Q: A tyrosine on a helical stretch of this Flavobacterium porin family protein sits among several loops of an antibody Fv.
The target sequence is: MKKIILLVLFLSLCFSTNAQKKLDQYSLEAGYGLGISGAPGITEVSHFEVGFRYMVDEYWGIKFDFGADKFRTGNNPELGTDYKRYSVQGVYNLGRAIAITDYANGYINMLAHGGIGYSSLKSINSDSDADKIGNVILGVTPQFYISDSFALTLDTSLILNFSQHYDFDGTYPEGRPTNNAFTGTIVNVSLGVTYYFGKNKNGTDWN
The starting design is: VH: DVQLQESGPGLVKPSQSLSLTCTVTGYSITRGGLYNWIRQFPGNKLEWMGYINKGGYASYNPSLKSRISITRDTSKNQFFLQLNSVTTEDTATYYCAIWRFPLHYWGQGTLVTVSA VL: DIVLTQSPTIMSVSPGEKVTLTCSASSSALFVFFYWYQQKPGSSPKVWIYSISNLQSGVPARFSGSGSGTSYSLTISSMEAEDAASYFCLQYSLSLFTFGGGTKLELK

Predicted structure:
């Protein structure tokens, strides 16, 4: 097996790239804020998310995240849904690309992100099984410098939920054939914190 | 009153390395901005060579990437150029510069001649 | 890699004439910092126009800049003797700066 030869070649490539300072980065992220549904329009301050982000180089990274929302109509009796999302996203350091962080400003950065996810949407008024939903996520995350270990974030994400059967109020869409699925939307707006760790700490986002 | 001063040998032999120092006064190189090296050839053409930022990340002109290194010493408020394997085509006036949008500060330049 | 092309290399212009210098990029980018530099013999280059059209402090009002995408220009509405110099365009995008080849503007 040529595993040792492949390892030596890989290490040689790493040494070549290490002639300049390497900008990889590890972080944990958490956020809380708004969930805004599209059908029906419901706004709740109930969105919670946590994530792990690895930046491979100065521009590109991968994020694994979990998000949860509760949508409630405020009616009597109460109607709504519980939403949970697991996702994998690509991350692009947009602020570095447009020179916000080092050329124009040292305290603000911007990340762009997008990916795919899998979600569960459960009606609070039904013993029926939760909707199992595939989705696409797109978003931007302004970041605000605190220290080498921490940053504040403001995330805005659009989620397109495919093959959704419940409306976000926990009911079926009126006026549709009973077996039709639709595309449901969520907008999340979250305040959060990023914790940086590893050898280069916050180097990709802020250097 | 930001001032940049280039220093180093004015004559370098082919195949050796060119090393220059930029000494900065009136501006800390730990602040934001890009700390650049630029050269100007005898025909007046300008070439951006590369920069180092406040965190030590460097970006290089792809045409030079195999032989250039830009480093810094924050305790001396200096940043450095090293260009390996020089030829007579590397004869130029070398400038250091601090560029932070929209302000661009330049040194006065130092002529480096590469000849046998 | 983006290449900035300035042509011609030398331009001779009579006093009072309108001058237009051009700078062409080999491709466009979404987010670009674009500059014009003026350089006189014996001096370092000076930023003359930044962000395509904004005059640097101290630059006479007869200068203007315009452009978008891949085509940029610097215009002098009426050539004066002090405007004789070399002019370079400079672009910054994706952590790379690129200079144009320059145009030497001479007084006829």
């Amino acid at each position: 097996m040529k595993k040792i030869i492949l390892l030596v070649l890989f290490l040689s490539l790493c040494f070549s790239t290490n002639a300049q300072k390497k900008l990889d980065q590890y972080s944990l992220e958490a956020g809380y804020g708004l969930g805004i549904s599209g059908a029906p329009g419901i706004t709740e301050v109930s969105h919670f998310e946590v994530g792990f982000r690895y930046m491979v180089d100065e521009y590109w990274g991968i994020k694994f995240d979990f998000g949860a929302d509760k949508f409630r109509t405020g009616n009597n009796p109460e109607l709504g849904t519980d939403y949970k999302r697991y996702s994998v996203q690509g991350v692009y350091n947009l602020g570095r690309a447009i020179a916000i962080t080092d050329y124009a400003n040292g305290y603000i950065n911007m990340l762009a992100h997008g990916g795919i996810g899998y979600s569960s949407l459960k009606s609070i008024n039904s013993d029926s099984d939760a909707d199992k939903i595939g989705n696409v996520i797109l978003g931007v995350t302004p970041q605000f410098y605190i220290s080498d270990s921490f940053a504040l974030t403001l995330d805005t994400s659009l989620i397109l939920n495919f093959s959704q059967h419940y409306d976000f109020d926990g009911t079926y869409p009126e006026g549709r054939p009973t077996n039709n699925a639709f595309t449901g939307t969520i907008v999340n707006v979250s305040l959060g914190v990023t914790y940086y760790f590893g050898k280069n700490k916050n180097g990709t986002d802020w250097n | 009153d930001v001032q940049l001063q280039e220093s180093g040998p004015g004559l370098v032999k082919p195949s050796q390395s060119l090393s220059l120092t930029c000494t900065v006064t009136g501006y800390s190189i730990t602040r934001g901005g890009l700390y650049n090296w630029i050269r100007q050839f005898p025909g007046n053409k300008l070439e951006w060579m590369g920069y180092i930022n406040k965190g030590g990340y460097a970006s290089y002109n792809p045409s030079l990437k195999s032989r250039i290194s830009i480093t810094r010493d924050t305790s001396k408020n200096q940043f450095f150029l090293q260009l390996n394997s020089v030829t007579t085509e590397d004869t130029a006036t070398y400038y250091c510069a601090i560029w932070r949008f929209p302000l661009h500060y330049w040194g006065q330049g130092t002529l480096v001649t590469v000849s046998a | 890699d983006i290449v900035l092309t300035q042509s011609p290399t030398i331009m001779s212009v009579s006093p009072g004439e309108k001058v237009t210098l051009t700078c062409s990029a080999s491709s466009s980018a979404l987010f670009v910092f674009f500059y014009w530099y003026q350089q006189k013999p014996g001096s370092s280059p000076k930023v003359w126009i930044y962000s395509i059209s904004n005059l640097q402090s101290g630059v006479p009002a007869r200068f203007s800049g315009s452009g978008s995408g891949t085509s940029y220009s610097l215009t002098i509405s009426s050539m004066e003797a002090e405007d004789a110099a070399s002019y370079f365009c400079l672009q910054y995008s994706l952590s790379l700066f690129t200079f144009g080849g320059g145009t030497k503007l001479e007084l006829k």
How should I read the answers?

A: Structures and binding effects alike come from prediction, so they are plausible estimates rather than measurements. H: and L: mark the antibody's heavy and light chains, each numbered sequentially. Unprefixed residues, like that tyrosine, Y103, are the target's.

Q: With the starting design as the current lead, what does H:G55N/H:H104Y/L:Y35F/L:Y92S do? H:G55's backbone hydrogen-bonds to K21, H:H104 and L:Y35 hydrogen-bond to Y103, and L:Y92 lies against A99 and Y103.

A: It is predicted to bind far more weakly, with no reliable pose. Changing three partners of Y103 together may dismantle its pocket.

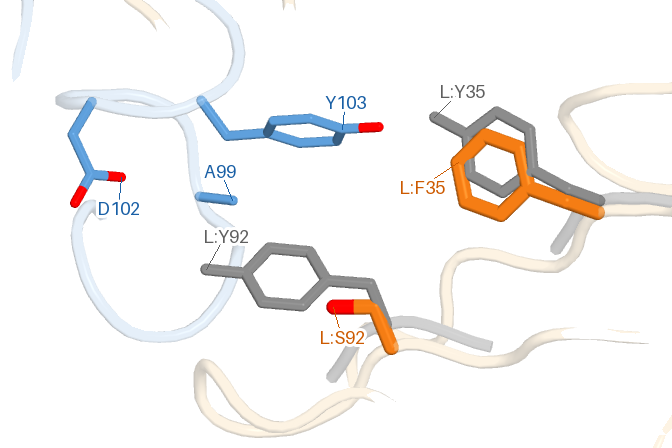
L:Y92S and L:Y35F near A99, D102 and Y103, with old side chains gray, new ones orange and the target blue. In every panel, a dashed line is a polar contact in that particular model; the text counts only contacts that most of the models share.

Q: And H:L34Y/H:S59L/H:F101L/L:S95P? H:L34 touches D102 and Y103, H:S59 has no steady partner, H:F101 holds Y103 by packing and a backbone hydrogen bond, and L:S95 hydrogen-bonds to Y59.

A: The modelled interaction gets weaker, and the pose is uncertain. Tyrosine might crowd D102 and Y103, though any of the four could be responsible.

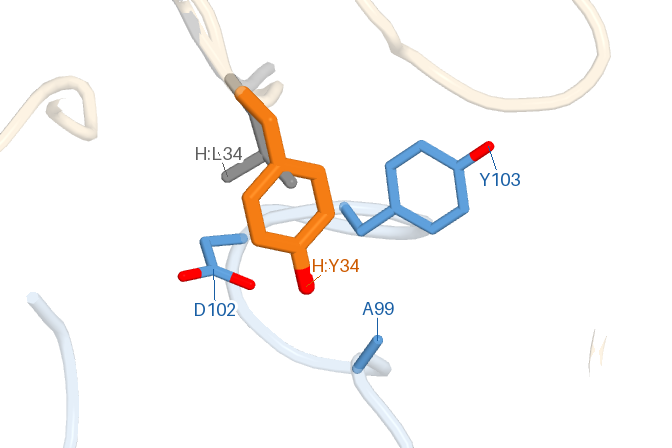
H:L34Y beside A99, D102 and Y103.

Q: In CDR-H2, H:Y57 rests on L23 and E58; in CDR-L1, L:F31 rests on I98. What about H:Y57K/L:F31N?

A: Predicted binding hardly changes, so the lead stays. The lysine forms a salt bridge with E58 but sits near positive R96, the asparagine loses I98, and H:K54 gains a hydrogen bond to T101's backbone. Gains and losses may cancel.

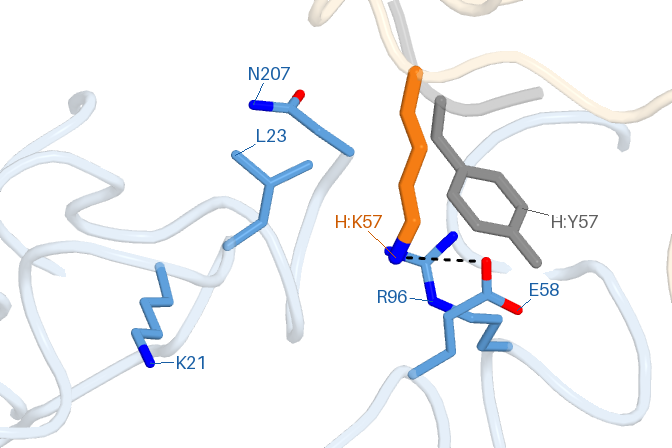
H:Y57K with L23, E58 and R96.

Q: How does H:L34V/H:N53R fare? H:L34 packs against D102 and Y103, and H:N53 hydrogen-bonds to D102.

A: The pair is predicted to be very harmful, leaving no trustworthy pose. Valine may fall short of Y103, or arginine may fit poorly near R96.

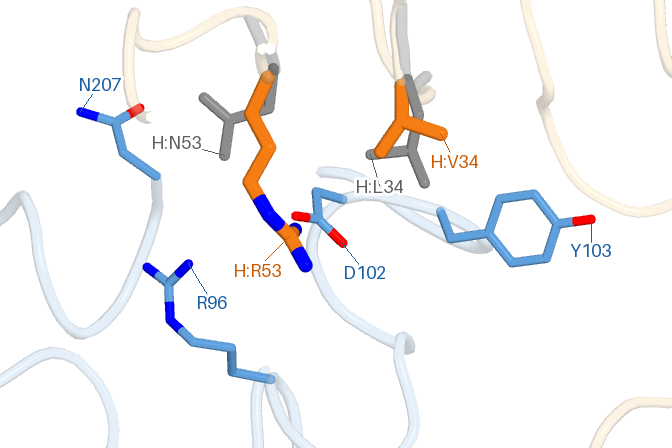
H:N53R and H:L34V near R96, D102 and Y103.

Q: Consider H:G32N/H:Y57L/L:F33R/L:F97V. H:G32 grazes D102, H:Y57 meets L23 and E58, and both phenylalanines press on Y103.

A: This mutant is predicted to bind much worse and has no dependable placement. Losing two rings around Y103 while adding a charge there is a plausible cause.

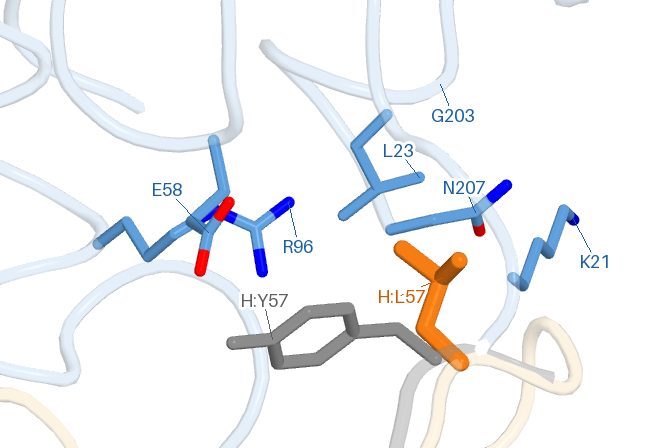
H:Y57L near L23, E58 and R96.

Q: In CDR-L3, L:Y92 contacts A99 and Y103, and L:S95 hydrogen-bonds to Y59. What follows from L:Y92F/L:S95G?

A: It is predicted to bind more tightly and becomes the current lead. Phenylalanine keeps both contacts, glycine makes a backbone hydrogen bond with I98, and L:F33 reaches I100. Glycine's flexibility may let the loop settle against the target's backbone.

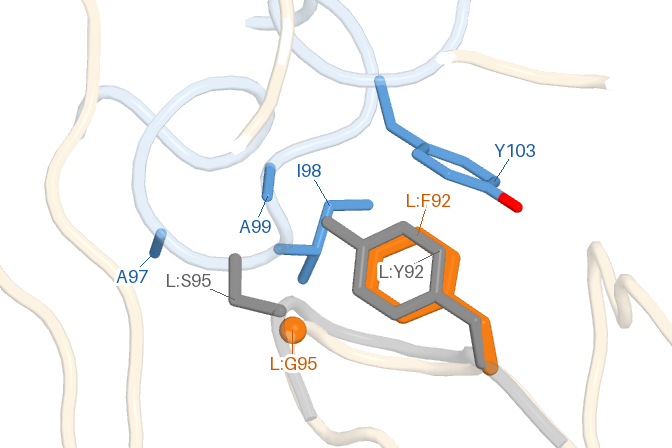
L:Y92F and L:S95G with I98, A99 and Y103.

Q: On that lead, what about H:N53K/L:Y35I? The old residues pack and hydrogen-bond with D102 and Y103, respectively.

A: Predicted binding is weaker. The pose shifts, and isoleucine loses Y103. Lysine touches N207 and forms a salt bridge with D102, but repulsion from nearby R96 may offset that.

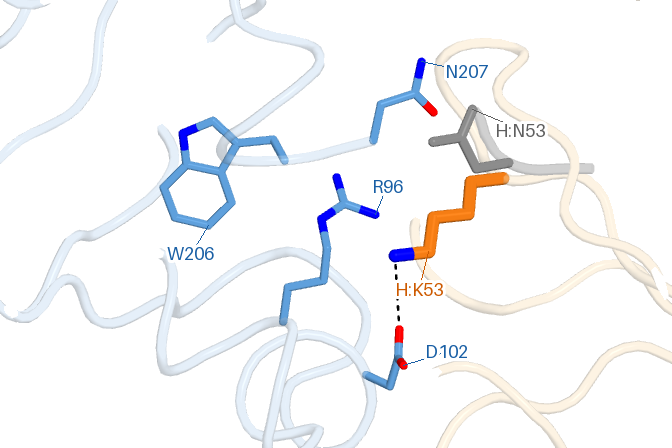
H:N53K with R96, D102 and N207.

Q: And H:H104L/L:G95Y, where the histidine hydrogen-bonds to Y103 and the glycine to I98's backbone?

A: The modelled interaction gets much weaker, and no clear pose emerges. Leucine's side chain cannot hydrogen-bond, and tyrosine may not fit where the backbones meet.

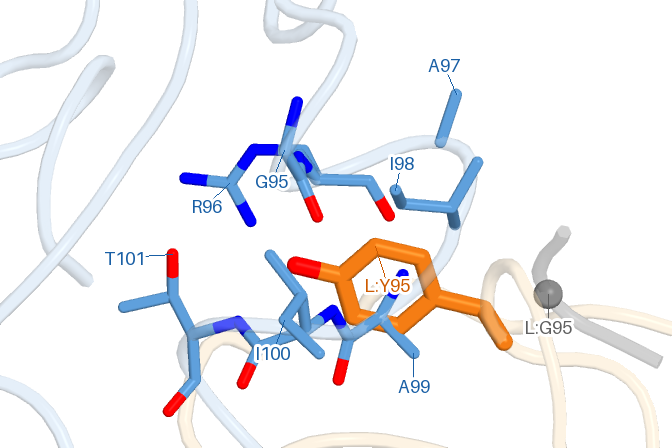
L:G95Y beside A97, I98 and A99.

Q: In CDR-H1, H:G32 only brushes D102; in CDR-H3, H:F101 has packing and a backbone bond with Y103. What does H:G32Y/H:F101I do?

A: The pair is predicted to be helpful and joins the lead. Tyrosine covers N105 and G106, isoleucine keeps both Y103 interactions and adds A104, and H:Y57 now packs and hydrogen-bonds with Y59. The broader contact probably explains the gain.

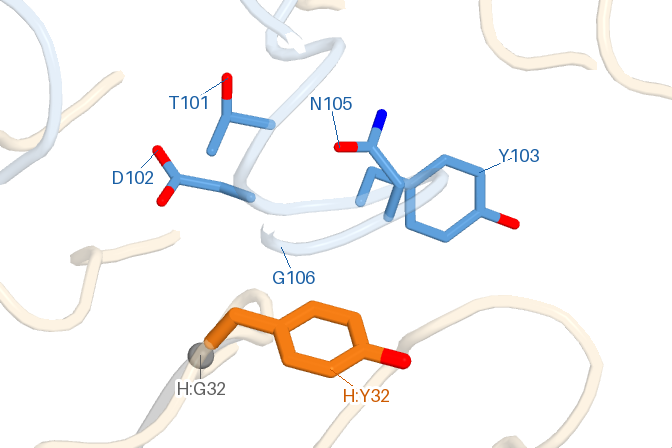
H:G32Y with D102, N105 and G106.

Q: What about H:Y32T/H:K54Q? H:Y32 lies on N105 and G106, and H:K54 hydrogen-bonds to W206's backbone.

A: Far weaker binding is predicted, without a convincing pose. Threonine probably cannot cover the same surface, though losing the lysine may also matter.

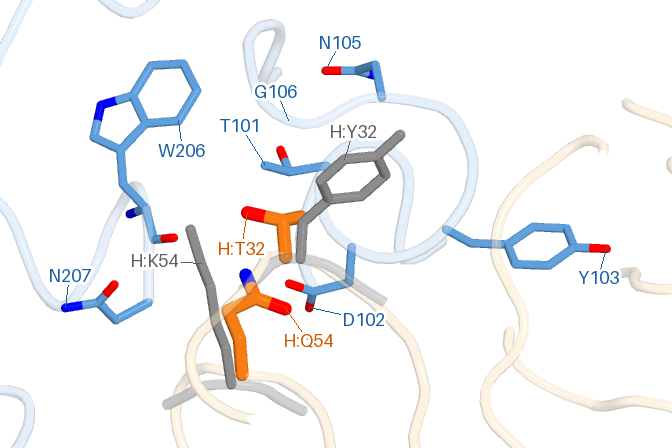
H:Y32T and H:K54Q near N105, G106 and W206.

Q: H:N53 packs and hydrogen-bonds with D102, while H:R100 skims Y103. How does H:N53L/H:R100Q compare?

A: It is predicted to be harmless, but is not kept. Leucine still packs on D102, suggesting that the hydrogen bond is dispensable, and glutamine touches the target only lightly. H:Y32 bonds to N207, L:F31 reaches M110, and H:Y57 trades Y59 for R96.

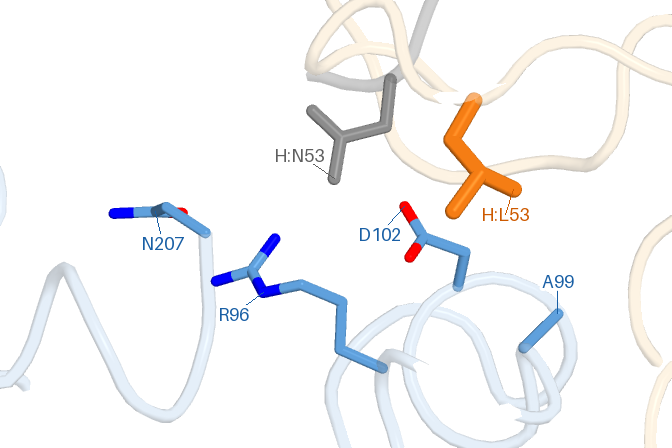
H:N53L with R96, A99 and D102.

Q: And H:I101W/H:H104W in CDR-H3? Both old residues hydrogen-bond with Y103, and H:I101 packs against it and A104.

A: This mutant is predicted to bind far worse, with its pose unresolved. Two tryptophans probably overfill the space around Y103.

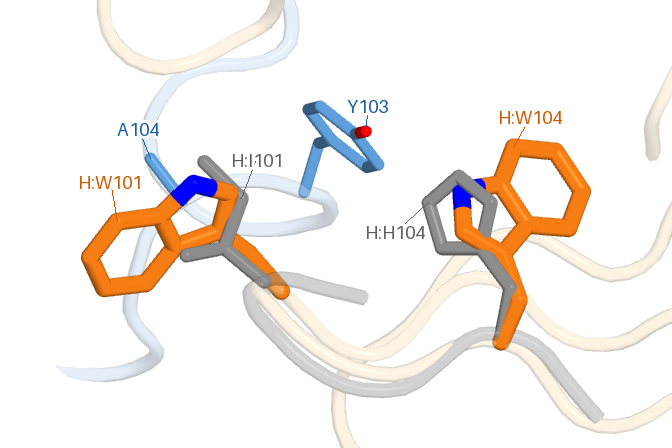
H:I101W and H:H104W beside Y103 and A104.

Q: Take H:Y32S/H:G33Y/H:Y57R/L:F92S. H:Y32 covers N105 and G106, H:G33 bonds backbone to backbone with D102, H:Y57 meets E58 and Y59, and L:F92 meets A99 and Y103.

A: The set is predicted to be very harmful and yields no credible pose. Serines give up ring packing, and bulk at H:33 may obstruct the backbone bond.

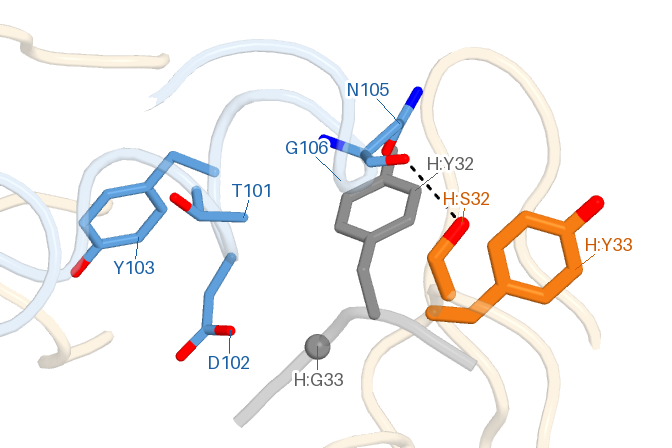
H:Y32S and H:G33Y near D102, N105 and G106.

Q: What of L:Y35I/L:L94K? L:Y35 packs and hydrogen-bonds with Y103, and L:L94 grazes A97 and I98.

A: The modelled interaction is about as strong, and the lead stands. Isoleucine scarcely reaches Y103, and lysine finds no partner. In a shifted pose, H:Y57 trades Y59 for L23, and H:Y32 leaves G106 for Y103 and A104, perhaps compensating.

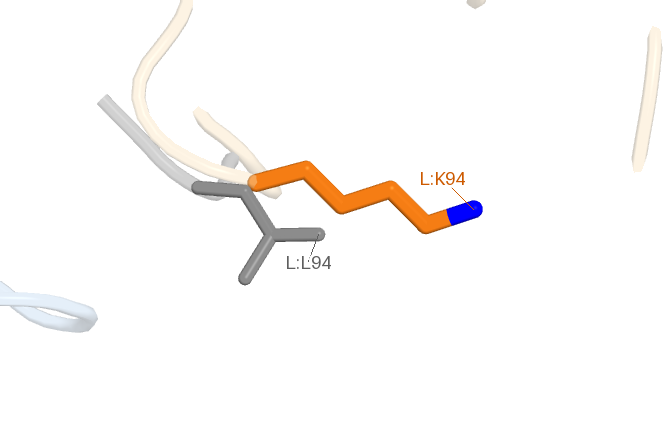
L:L94K, with no target residue close enough to show.

Q: H:W99 lightly touches Y103, and L:F31 sits on I98. What happens with H:W99Y/L:F31K?

A: It is predicted to bind much more weakly. Tyrosine packs against Y103, lysine loses I98, and H:Y57 swaps Y59 for R96. The contacts hardly explain so large a drop, since the earlier L:F31N mutant also lost I98 at no overall cost.

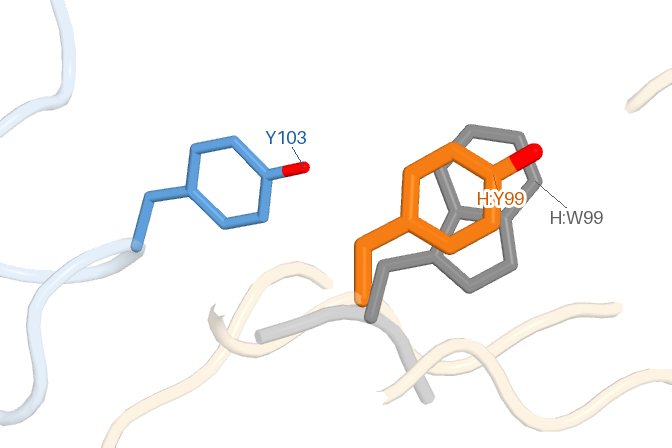
H:W99Y beside Y103.

Q: How about H:N53L/H:Y57D/L:L30I/L:F97V? H:N53 bonds to D102, H:Y57 touches E58 and bonds to Y59, L:L30 has no steady contact, and L:F97 packs against Y103.

A: The modelled interaction gets stronger, making this the current lead. Leucine spans A99 and D102, and aspartate keeps the Y59 bond despite neighbouring negative E58. Neither new light-chain residue holds the target, but L:F31 gains I100 and M110, and H:K54 meets N207. Extra nonpolar packing may help, though no single mutation can be credited.

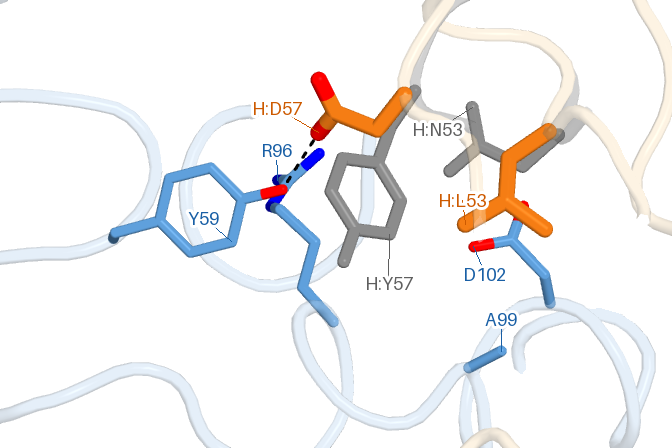
H:N53L and H:Y57D with Y59, A99 and D102.

Q: And H:L53D/H:K54R, where leucine lies on A99 and D102 and lysine on N207?

A: Much worse binding is predicted, with no settled pose. Aspartate likely repels D102 and sacrifices the packing on A99; arginine's share is unclear.

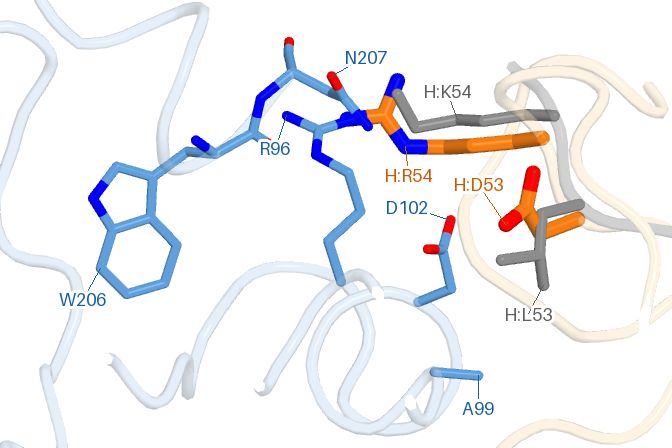
H:L53D and H:K54R near A99, D102 and N207.

Q: Which design comes out best overall?

A: The one carrying H:G32Y/H:N53L/H:Y57D/H:F101I/L:L30I/L:Y92F/L:S95G/L:F97V. It is predicted to bind far more tightly than the start, with moderate confidence in its interface.
Its sequence is: VH: DVQLQESGPGLVKPSQSLSLTCTVTGYSITRYGLYNWIRQFPGNKLEWMGYILKGGDASYNPSLKSRISITRDTSKNQFFLQLNSVTTEDTATYYCAIWRIPLHYWGQGTLVTVSA VL: DIVLTQSPTIMSVSPGEKVTLTCSASSSAIFVFFYWYQQKPGSSPKVWIYSISNLQSGVPARFSGSGSGTSYSLTISSMEAEDAASYFCLQFSLGLVTFGGGTKLELK

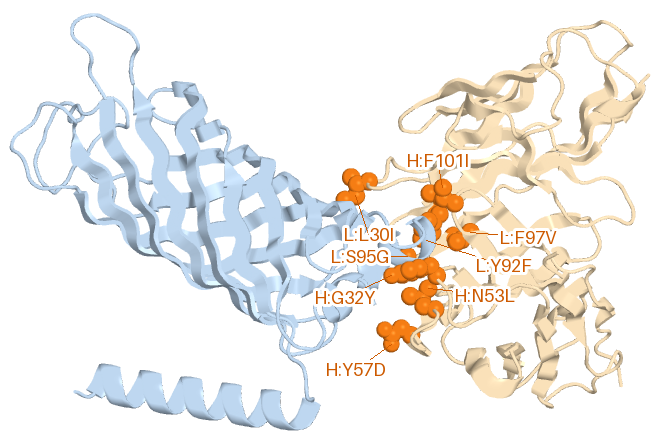
The final complex, with the target pale blue, the binder pale orange and changed side chains as orange spheres.

Q: What does this target want from a binder?

A: The predictions favor enclosing Y103 with nonpolar and aromatic side chains at H:L34, H:W99, H:I101, L:F33 and L:F92, plus hydrogen bonds from H:H104 and L:Y35, although the latter can be lost. Backbone bonds from H:G33 to D102, H:I101 to Y103 and L:G95 to I98 secure that stretch. Around it, they favor tyrosine at H:32 over N105 and G106, leucine at H:53 on A99 and D102, lysine at H:54 beside N207, a hydrogen-bond partner for Y59 at H:57, and L:F31 against I100 and M110.

They disfavor charge at H:53, bulk at H:33 or L:95, serine at L:92, and replacing H:H104. Because the mutations all came in groups, these preferences remain inferences.